Interviewer: What is the target?

Designer: A GntR family transcriptional regulator from Micromonospora, possibly just one domain of it.

Interviewer: And the site?

Designer: An exposed strand, flanked by helices and loops, that a 65-residue minibinder pairs with. Every structure and binding effect here is a computer prediction, not a measurement.

Interviewer: The target sequence is: MPTPHYGQPRYRVIADELRQRIKGGVIPPGGLLPTESVLTAEFRASRGTIRQAIAVLRDEHLVVTEHGRGTYVNPHQHESRPGDGRETETRQRQVPADPEIAALFAVEAGTTLVEQQDVTRINGAVEAVVRAYRLRREKQ

The starting binder is: QPEEYVLIIDIPDEDGKLEAFILKATVTRGRTTRLVIEPDPDRELNVWITRDGETLPIYVEPEDR

Predicted starting complex, target first:
Amino acid sequence: MPTPHYGQPRYRVIADELRQRIKGGVIPPGGLLPTESVLTAEFRASRGTIRQAIAVLRDEHLVVTEHGRGTYVNPHQHESRPGDGRETETRQRQVPADPEIAALFAVEAGTTLVEQQDVTRINGAVEAVVRAYRLRREKQ
Amino acid sequence: QPEEYVLIIDIPDEDGKLEAFILKATVTRGRTTRLVIEPDPDRELNVWITRDGETLPIYVEPEDR
């Protein structure tokens, strides 16, 4: 018996496991959790127990549930708190690829890319700038 | 189906000058590629790339506090 002296309710054990998957990147920010049916089978637990585990994660702001879409990992797990001075600004644009980026994609310079830029500041000072590029795809 | 991303990450050094790091990542449907970035000996960044559709933004957050 691995932990009879320190036993937690089953839903907390399941919540701890899911939390580790989220923090370890197995379930990414914005990614969907497995359905309740899948989780029930995986953990061999009742739907009520699974819902309690998800409720723990929701109360911790690690996941969000949307009707018709399911439950997914909160993409903003470390939102700014009042008084910490952290702010993030995001924009998305289409831009022509410069020669360096074009070479990395093996495309011609000037090819249209989708750019998402996130600027994070603490008390007005830039902490990080992230620019993510992908090729624009045509509809099927 | 996999999609390729190029990330340019600018982080201020100890003098406040931005230092750029360039990464290439492949994102697969239903999964996030997690990248760990070590731009200098004193800092490590966790980078997440999430795709929820054809035009959805990706999320990238530094882990430093």

How do they meet?

Designer: In the binder's first strand, Val6, Ile8 and Asp10 form backbone hydrogen bonds with target Tyr133, Arg131 and Val129. This design is our initial incumbent, the best so far, on which mutants are built. Substitutions always refer to the binder.

Interviewer: What does Gln1Tyr + Val6Ala + Ile8Val + Arg65Gln do?

Designer: Predicted binding is reduced, with no reliable placement. Val6 rests against target Leu104 and Phe105, and Ile8 against Arg131 and Tyr133. Shrinking both probably leaves gaps.

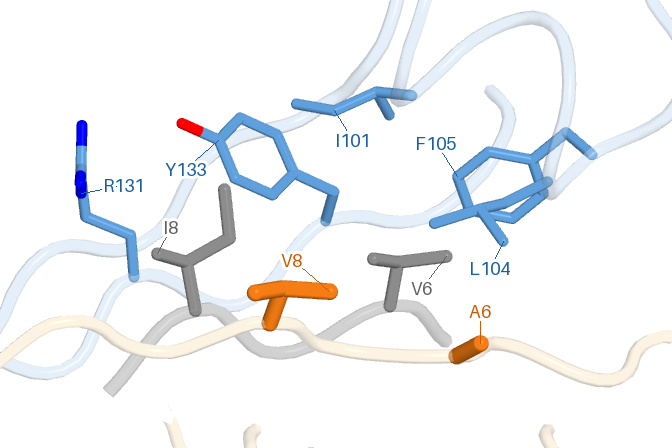
Val6Ala and Ile8Val overlaid on the incumbent's pose near target Leu104, Phe105 and Tyr133, with old side chains gray, new ones orange and target residues blue. Dashes in these pictures mark polar contacts in a single prediction; the description keeps to bonds found in a majority of the models.

Interviewer: And Tyr5Phe + Arg34Pro + Trp48Phe + Val60Leu?

Designer: This is expected to be a weaker binder, its position uncertain. Tyr5, Arg34 and Trp48 contact target Arg134, Gly24 and Pro29 respectively. Proline may disrupt the third strand, though no substitution is isolated.

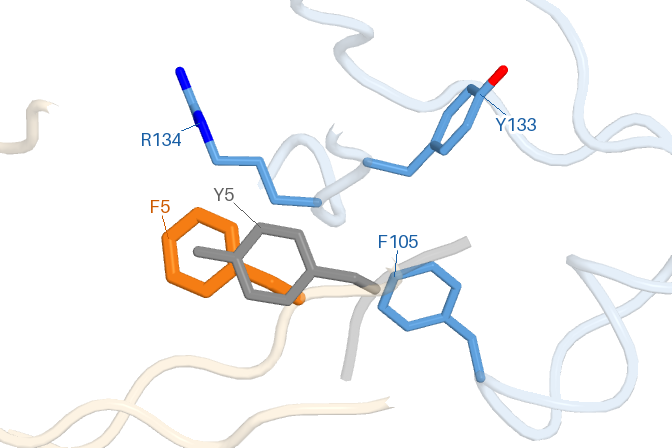
Tyr5Phe near target Tyr133 and Arg134.

Interviewer: What about Glu4Ile + Asp10Val + Thr50Tyr + Val60Ala?

Designer: Predicted binding is reduced, and no clear complex emerges. Valine cannot keep Asp10's salt bridge to target Arg131, a plausible cost, since the other positions have little contact.

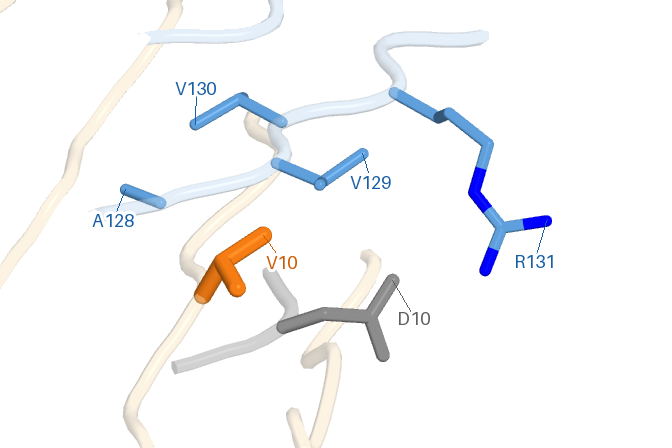
Asp10Val overlaid on the incumbent's pose near target Val129 and Arg131.

Interviewer: Tyr5Asp + Val6Trp + Ile9Met + Arg34Leu?

Designer: We expect a weaker binder, without a dependable pose. Tryptophan may crowd target Leu104 and Phe105, while Tyr5's contact with target Arg134 and Ile9's with Val130 are also at stake.

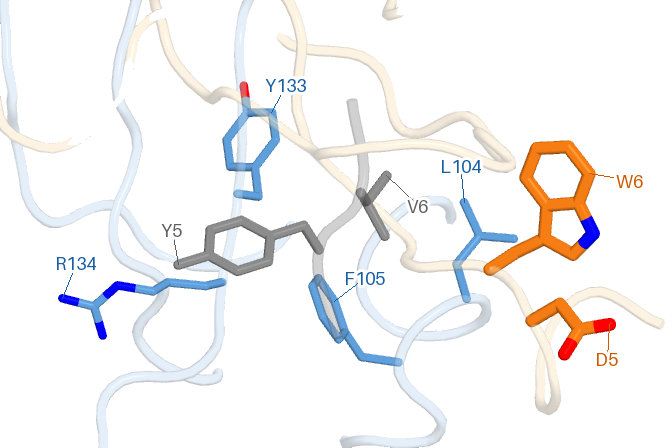
Val6Trp and Tyr5Asp overlaid on the incumbent's pose near target Phe105 and Arg134.

Interviewer: How does Gln1Tyr + Glu4Lys + Tyr5Phe + Val60Arg fare?

Designer: Predicted binding is reduced, and the placement is unresolved. Glu4 skims target Phe105 and Arg134, so lysine might meet charge repulsion.

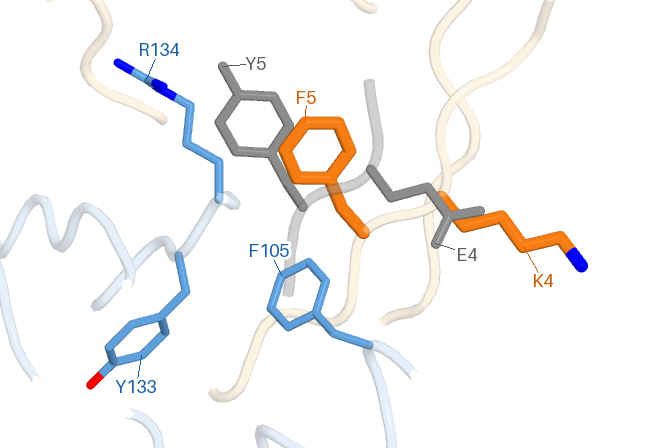
Tyr5Phe and Glu4Lys overlaid on the incumbent's pose near target Phe105 and Arg134.

Interviewer: Val6Phe + Thr32Phe + Thr50Leu?

Designer: It is expected to bind more weakly, with no settled pose. Only Val6 has substantial target contact, and a ring may fit poorly against Leu104 and Phe105.

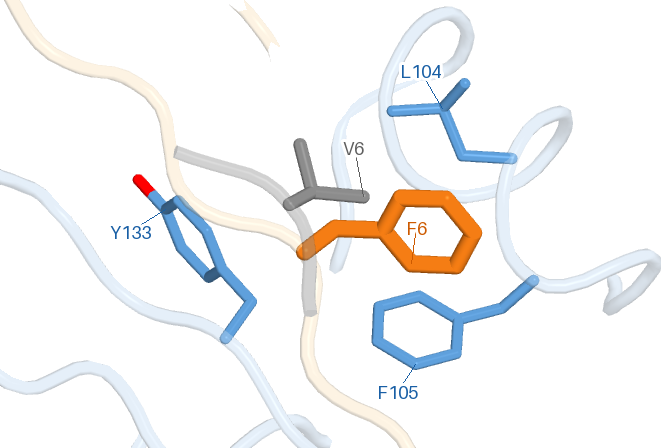
Val6Phe near target Leu104 and Phe105.

Interviewer: And Glu4Asp + Tyr5His + Arg43Tyr?

Designer: Predicted binding is reduced, with the docking in doubt. Tyrosine forfeits Arg43's salt bridge to target Glu127, and histidine offers target Arg134 a smaller ring. Either could matter.

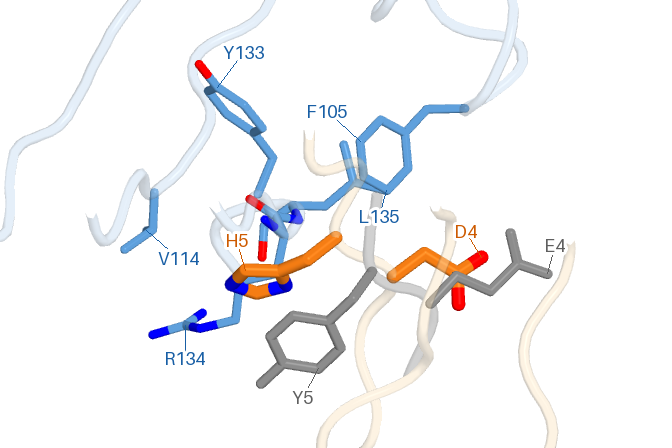
Tyr5His and Glu4Asp overlaid on the incumbent's pose near target Phe105 and Arg134.

Interviewer: What of Val6Thr + Leu7Ala + Ile8Arg + Pro57Tyr?

Designer: The mutant is expected to be a weaker binder, and cannot be placed reliably. The pairing strand loses hydrophobic character, including Leu7's bulk against target Ala132, and Arg8 might repel target Arg131.

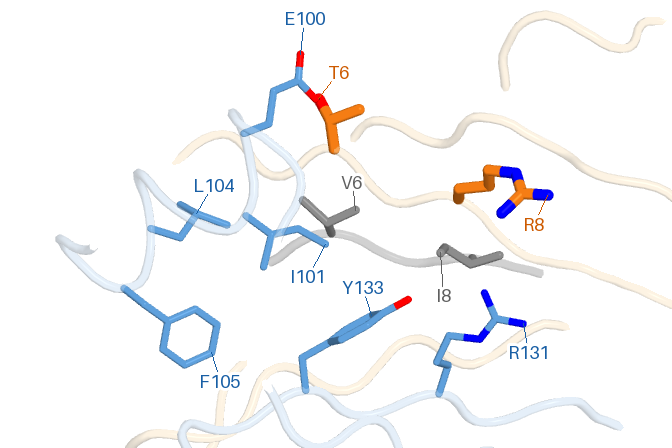
Ile8Arg and Val6Thr near target Leu104, Phe105 and Arg131.

Interviewer: Glu4Leu + Ile58Leu + Pro62Ile?

Designer: Predicted binding is greatly improved, making this the incumbent. Leu4 nestles against target Phe105, which glutamate only grazed, and hydrocarbon suits that aromatic surface. Positions 58 and 62 make no lasting contact, but could influence the fold, so credit remains uncertain. The pose shifts, bringing binder Glu3 into a salt bridge with target Arg134 and binder Asn46 against target His78.

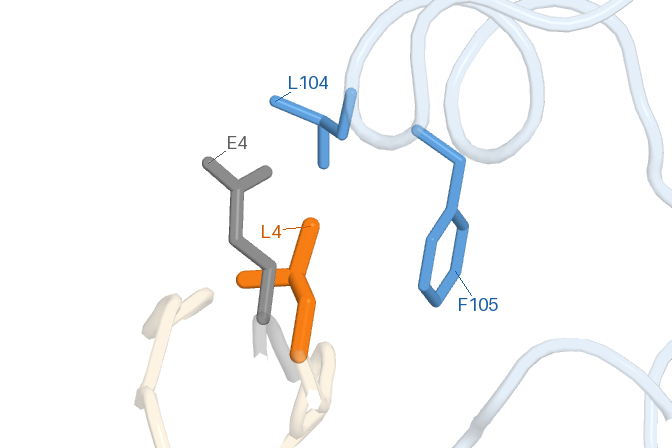
Glu4Leu near target Leu104 and Phe105.

Interviewer: What does Leu4Arg + Leu7Phe + Ile8Thr do?

Designer: Predicted binding is sharply reduced, leaving no trustworthy pose. Charge replaces the leucine against target Phe105, and threonine replaces the isoleucine against Ile101, Arg131 and Tyr133. Both probably weaken hydrophobic packing, and Phe7 may crowd target Ala132.

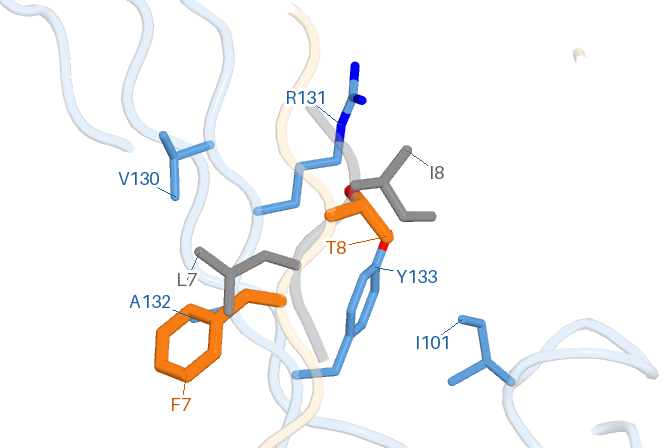
Ile8Thr and Leu7Phe near target Ile101, Ala132 and Tyr133.

Interviewer: Glu3Leu + Asp10Tyr + Pro12Leu?

Designer: This is expected to be a weaker binder. Leu3 and Tyr10 still touch target Arg134 and Arg131, but their salt bridges are gone. Leu12 gains a backbone hydrogen bond to target Glu127, apparently too little to offset these and other lost contacts.

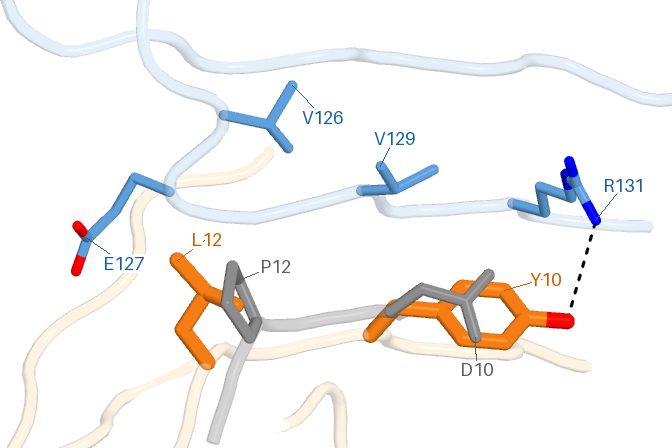
Asp10Tyr and Pro12Leu near target Glu127, Val129 and Arg131.

Interviewer: And Pro12Leu + Ile49Met + Tyr59Phe?

Designer: Predicted binding is greatly reduced, with no convincing placement. Pro12 and Ile49 lie against target Glu127 and Ala132. Tyr59 covers target Pro29 and hydrogen-bonds to Gln77, so losing its hydroxyl may contribute.

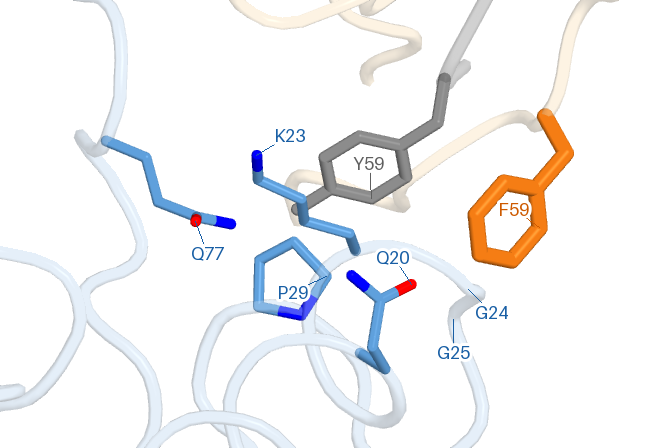
Tyr59Phe overlaid on the incumbent's pose near target Pro29 and Gln77.

Interviewer: Leu7Ile + Leu18Lys + Lys24Tyr + Leu45Lys?

Designer: A weaker binder is expected. Ile7 keeps contact with target Ala132, but Tyr24 only brushes target Leu104, losing lysine's hydrogen bond to that backbone. Neither new lysine engages the target, and the shifted pose drops the salt bridge from binder Glu3 to Arg134.

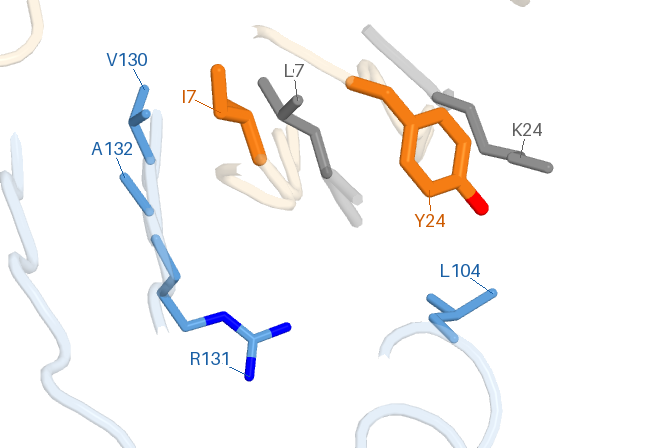
Leu7Ile and Lys24Tyr near target Ala132 and Leu104, with the old binder overlaid on the new pose.

Interviewer: How about Arg34Gln + Arg43Tyr + Tyr59Ile?

Designer: Predicted binding is much reduced, and the arrangement is unclear. Arg43's salt bridge to target Glu127 and Tyr59's hydrogen bond to Gln77 become impossible, while Arg34's contact with Gly24 is at risk. The losses may add up.

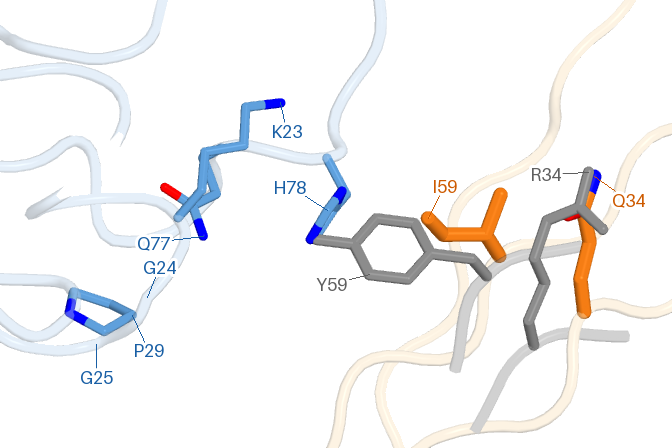
Tyr59Ile and Arg34Gln near target Gly24, Pro29 and Gln77.

Interviewer: Glu54Asp + Val60Leu + Glu61His?

Designer: Predicted binding is improved, and all three substitutions join the incumbent. These positions had little or no contact. In a shifted pose, Asp54 forms a salt bridge with target Arg137, the longer Leu60 reaches Asp118 and Val130, and His61 hydrogen-bonds to His78. Binder Leu58 also gains a backbone hydrogen bond to target Gln116. Engaging this fifth strand seems to outweigh contacts lost from the fourth.

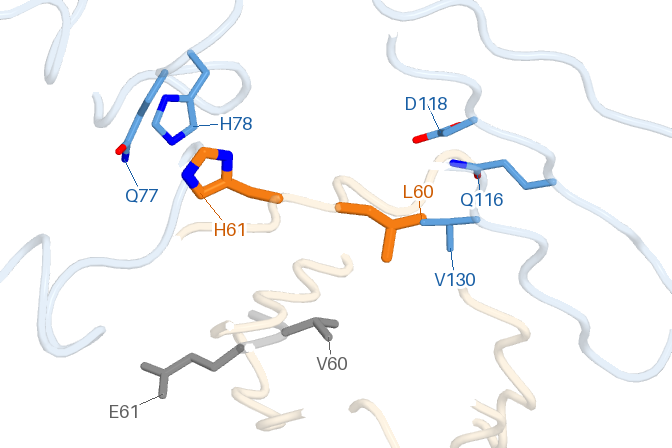
Val60Leu and Glu61His near target Val130 and His78, with the old binder overlaid on the new pose.

Interviewer: Arg29Pro + Trp48Phe + Pro57Ser + His61Leu?

Designer: It is expected to be a stronger binder and becomes the incumbent. The pose moves again. Phe48, whose predecessor skimmed target Gly25, meets the nonpolar ring of target Pro28, as does Leu61, which gives up His78. Ser57 adds a hydrogen bond to target His76, while binder Pro29 makes no stable contact. Trp48Phe and Val60Leu both appeared in an earlier losing mutant, so context evidently matters.

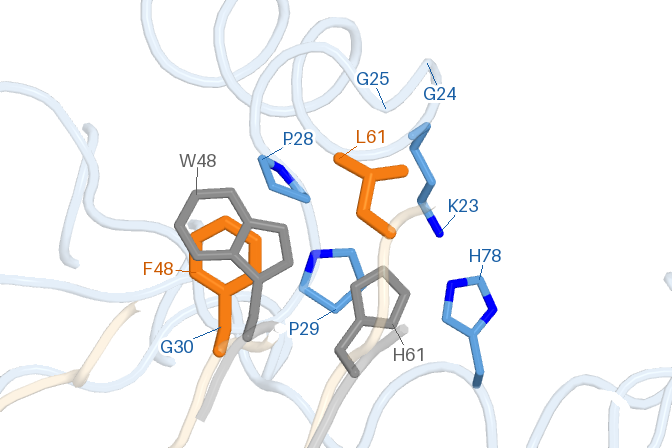
Trp48Phe and His61Leu near target Pro28, Pro29 and His78.

Interviewer: And Tyr5Gly + Leu56Asp + Ser57Asn?

Designer: Predicted binding is greatly reduced. Glycine loses Tyr5's contact with target Arg134 and may loosen the strand. Asn57 misses target His76. Asp56 trades a backbone hydrogen bond to target Gln116 for a salt bridge to Arg137, which does not rescue the shifted complex.

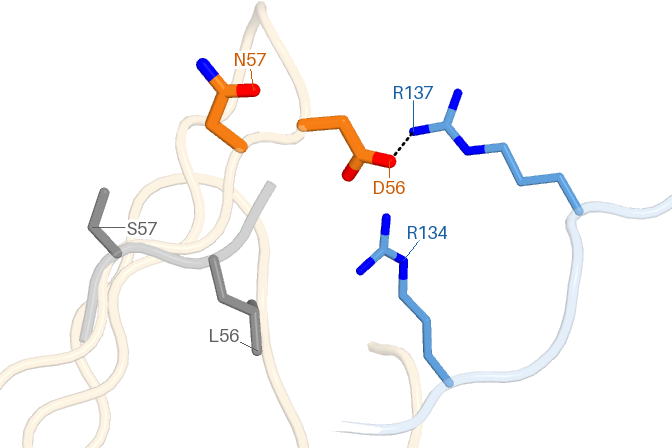
Leu56Asp and Ser57Asn with target Arg134 and Arg137, the old binder overlaid on the new pose.

Interviewer: Which design is best overall?

Designer: The one carrying Glu4Leu + Arg29Pro + Trp48Phe + Glu54Asp + Pro57Ser + Ile58Leu + Val60Leu + Glu61Leu + Pro62Ile. Its interface is confidently modelled, and predicted binding is greatly improved over the start.

Its sequence is: QPELYVLIIDIPDEDGKLEAFILKATVTPGRTTRLVIEPDPDRELNVFITRDGDTLSLYLLIEDR

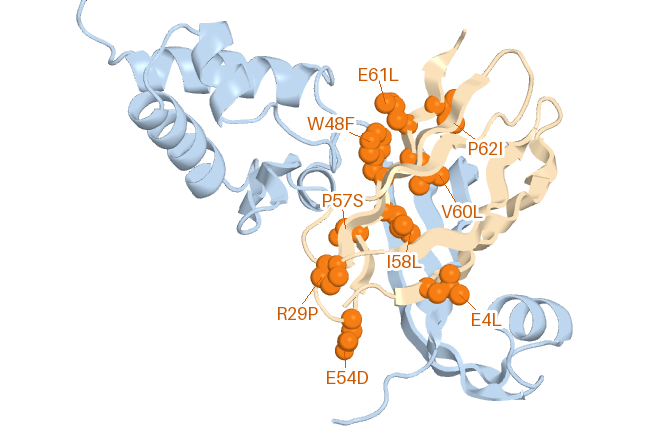
The final complex, with the target pale blue, the binder pale orange and side chains changed from the start as orange spheres.

Interviewer: So what does this target want?

Designer: The predictions favor a strand paired with target Val129 through Tyr133. It carries aliphatic side chains at binder positions 4 and 6 through 9, covering target Leu104, Phe105 and the paired strand, with Tyr5 against Arg134. Acids at binder positions 3, 10 and 54 meet target Arg131, Arg134 and Arg137, and binder Lys24 reaches the Leu104 backbone.

They also favor a second contact area: binder Leu58 and Leu60 on target Val130, Phe48, Tyr59 and Leu61 on Pro28 and Pro29, and Ser57 bonding to His76.

They disfavor resizing binder Val6, putting polar residues at 8 or positive charge at 4, replacing Tyr5 or Tyr59, and removing salt bridges. Because substitutions always come in groups, each preference remains an inference.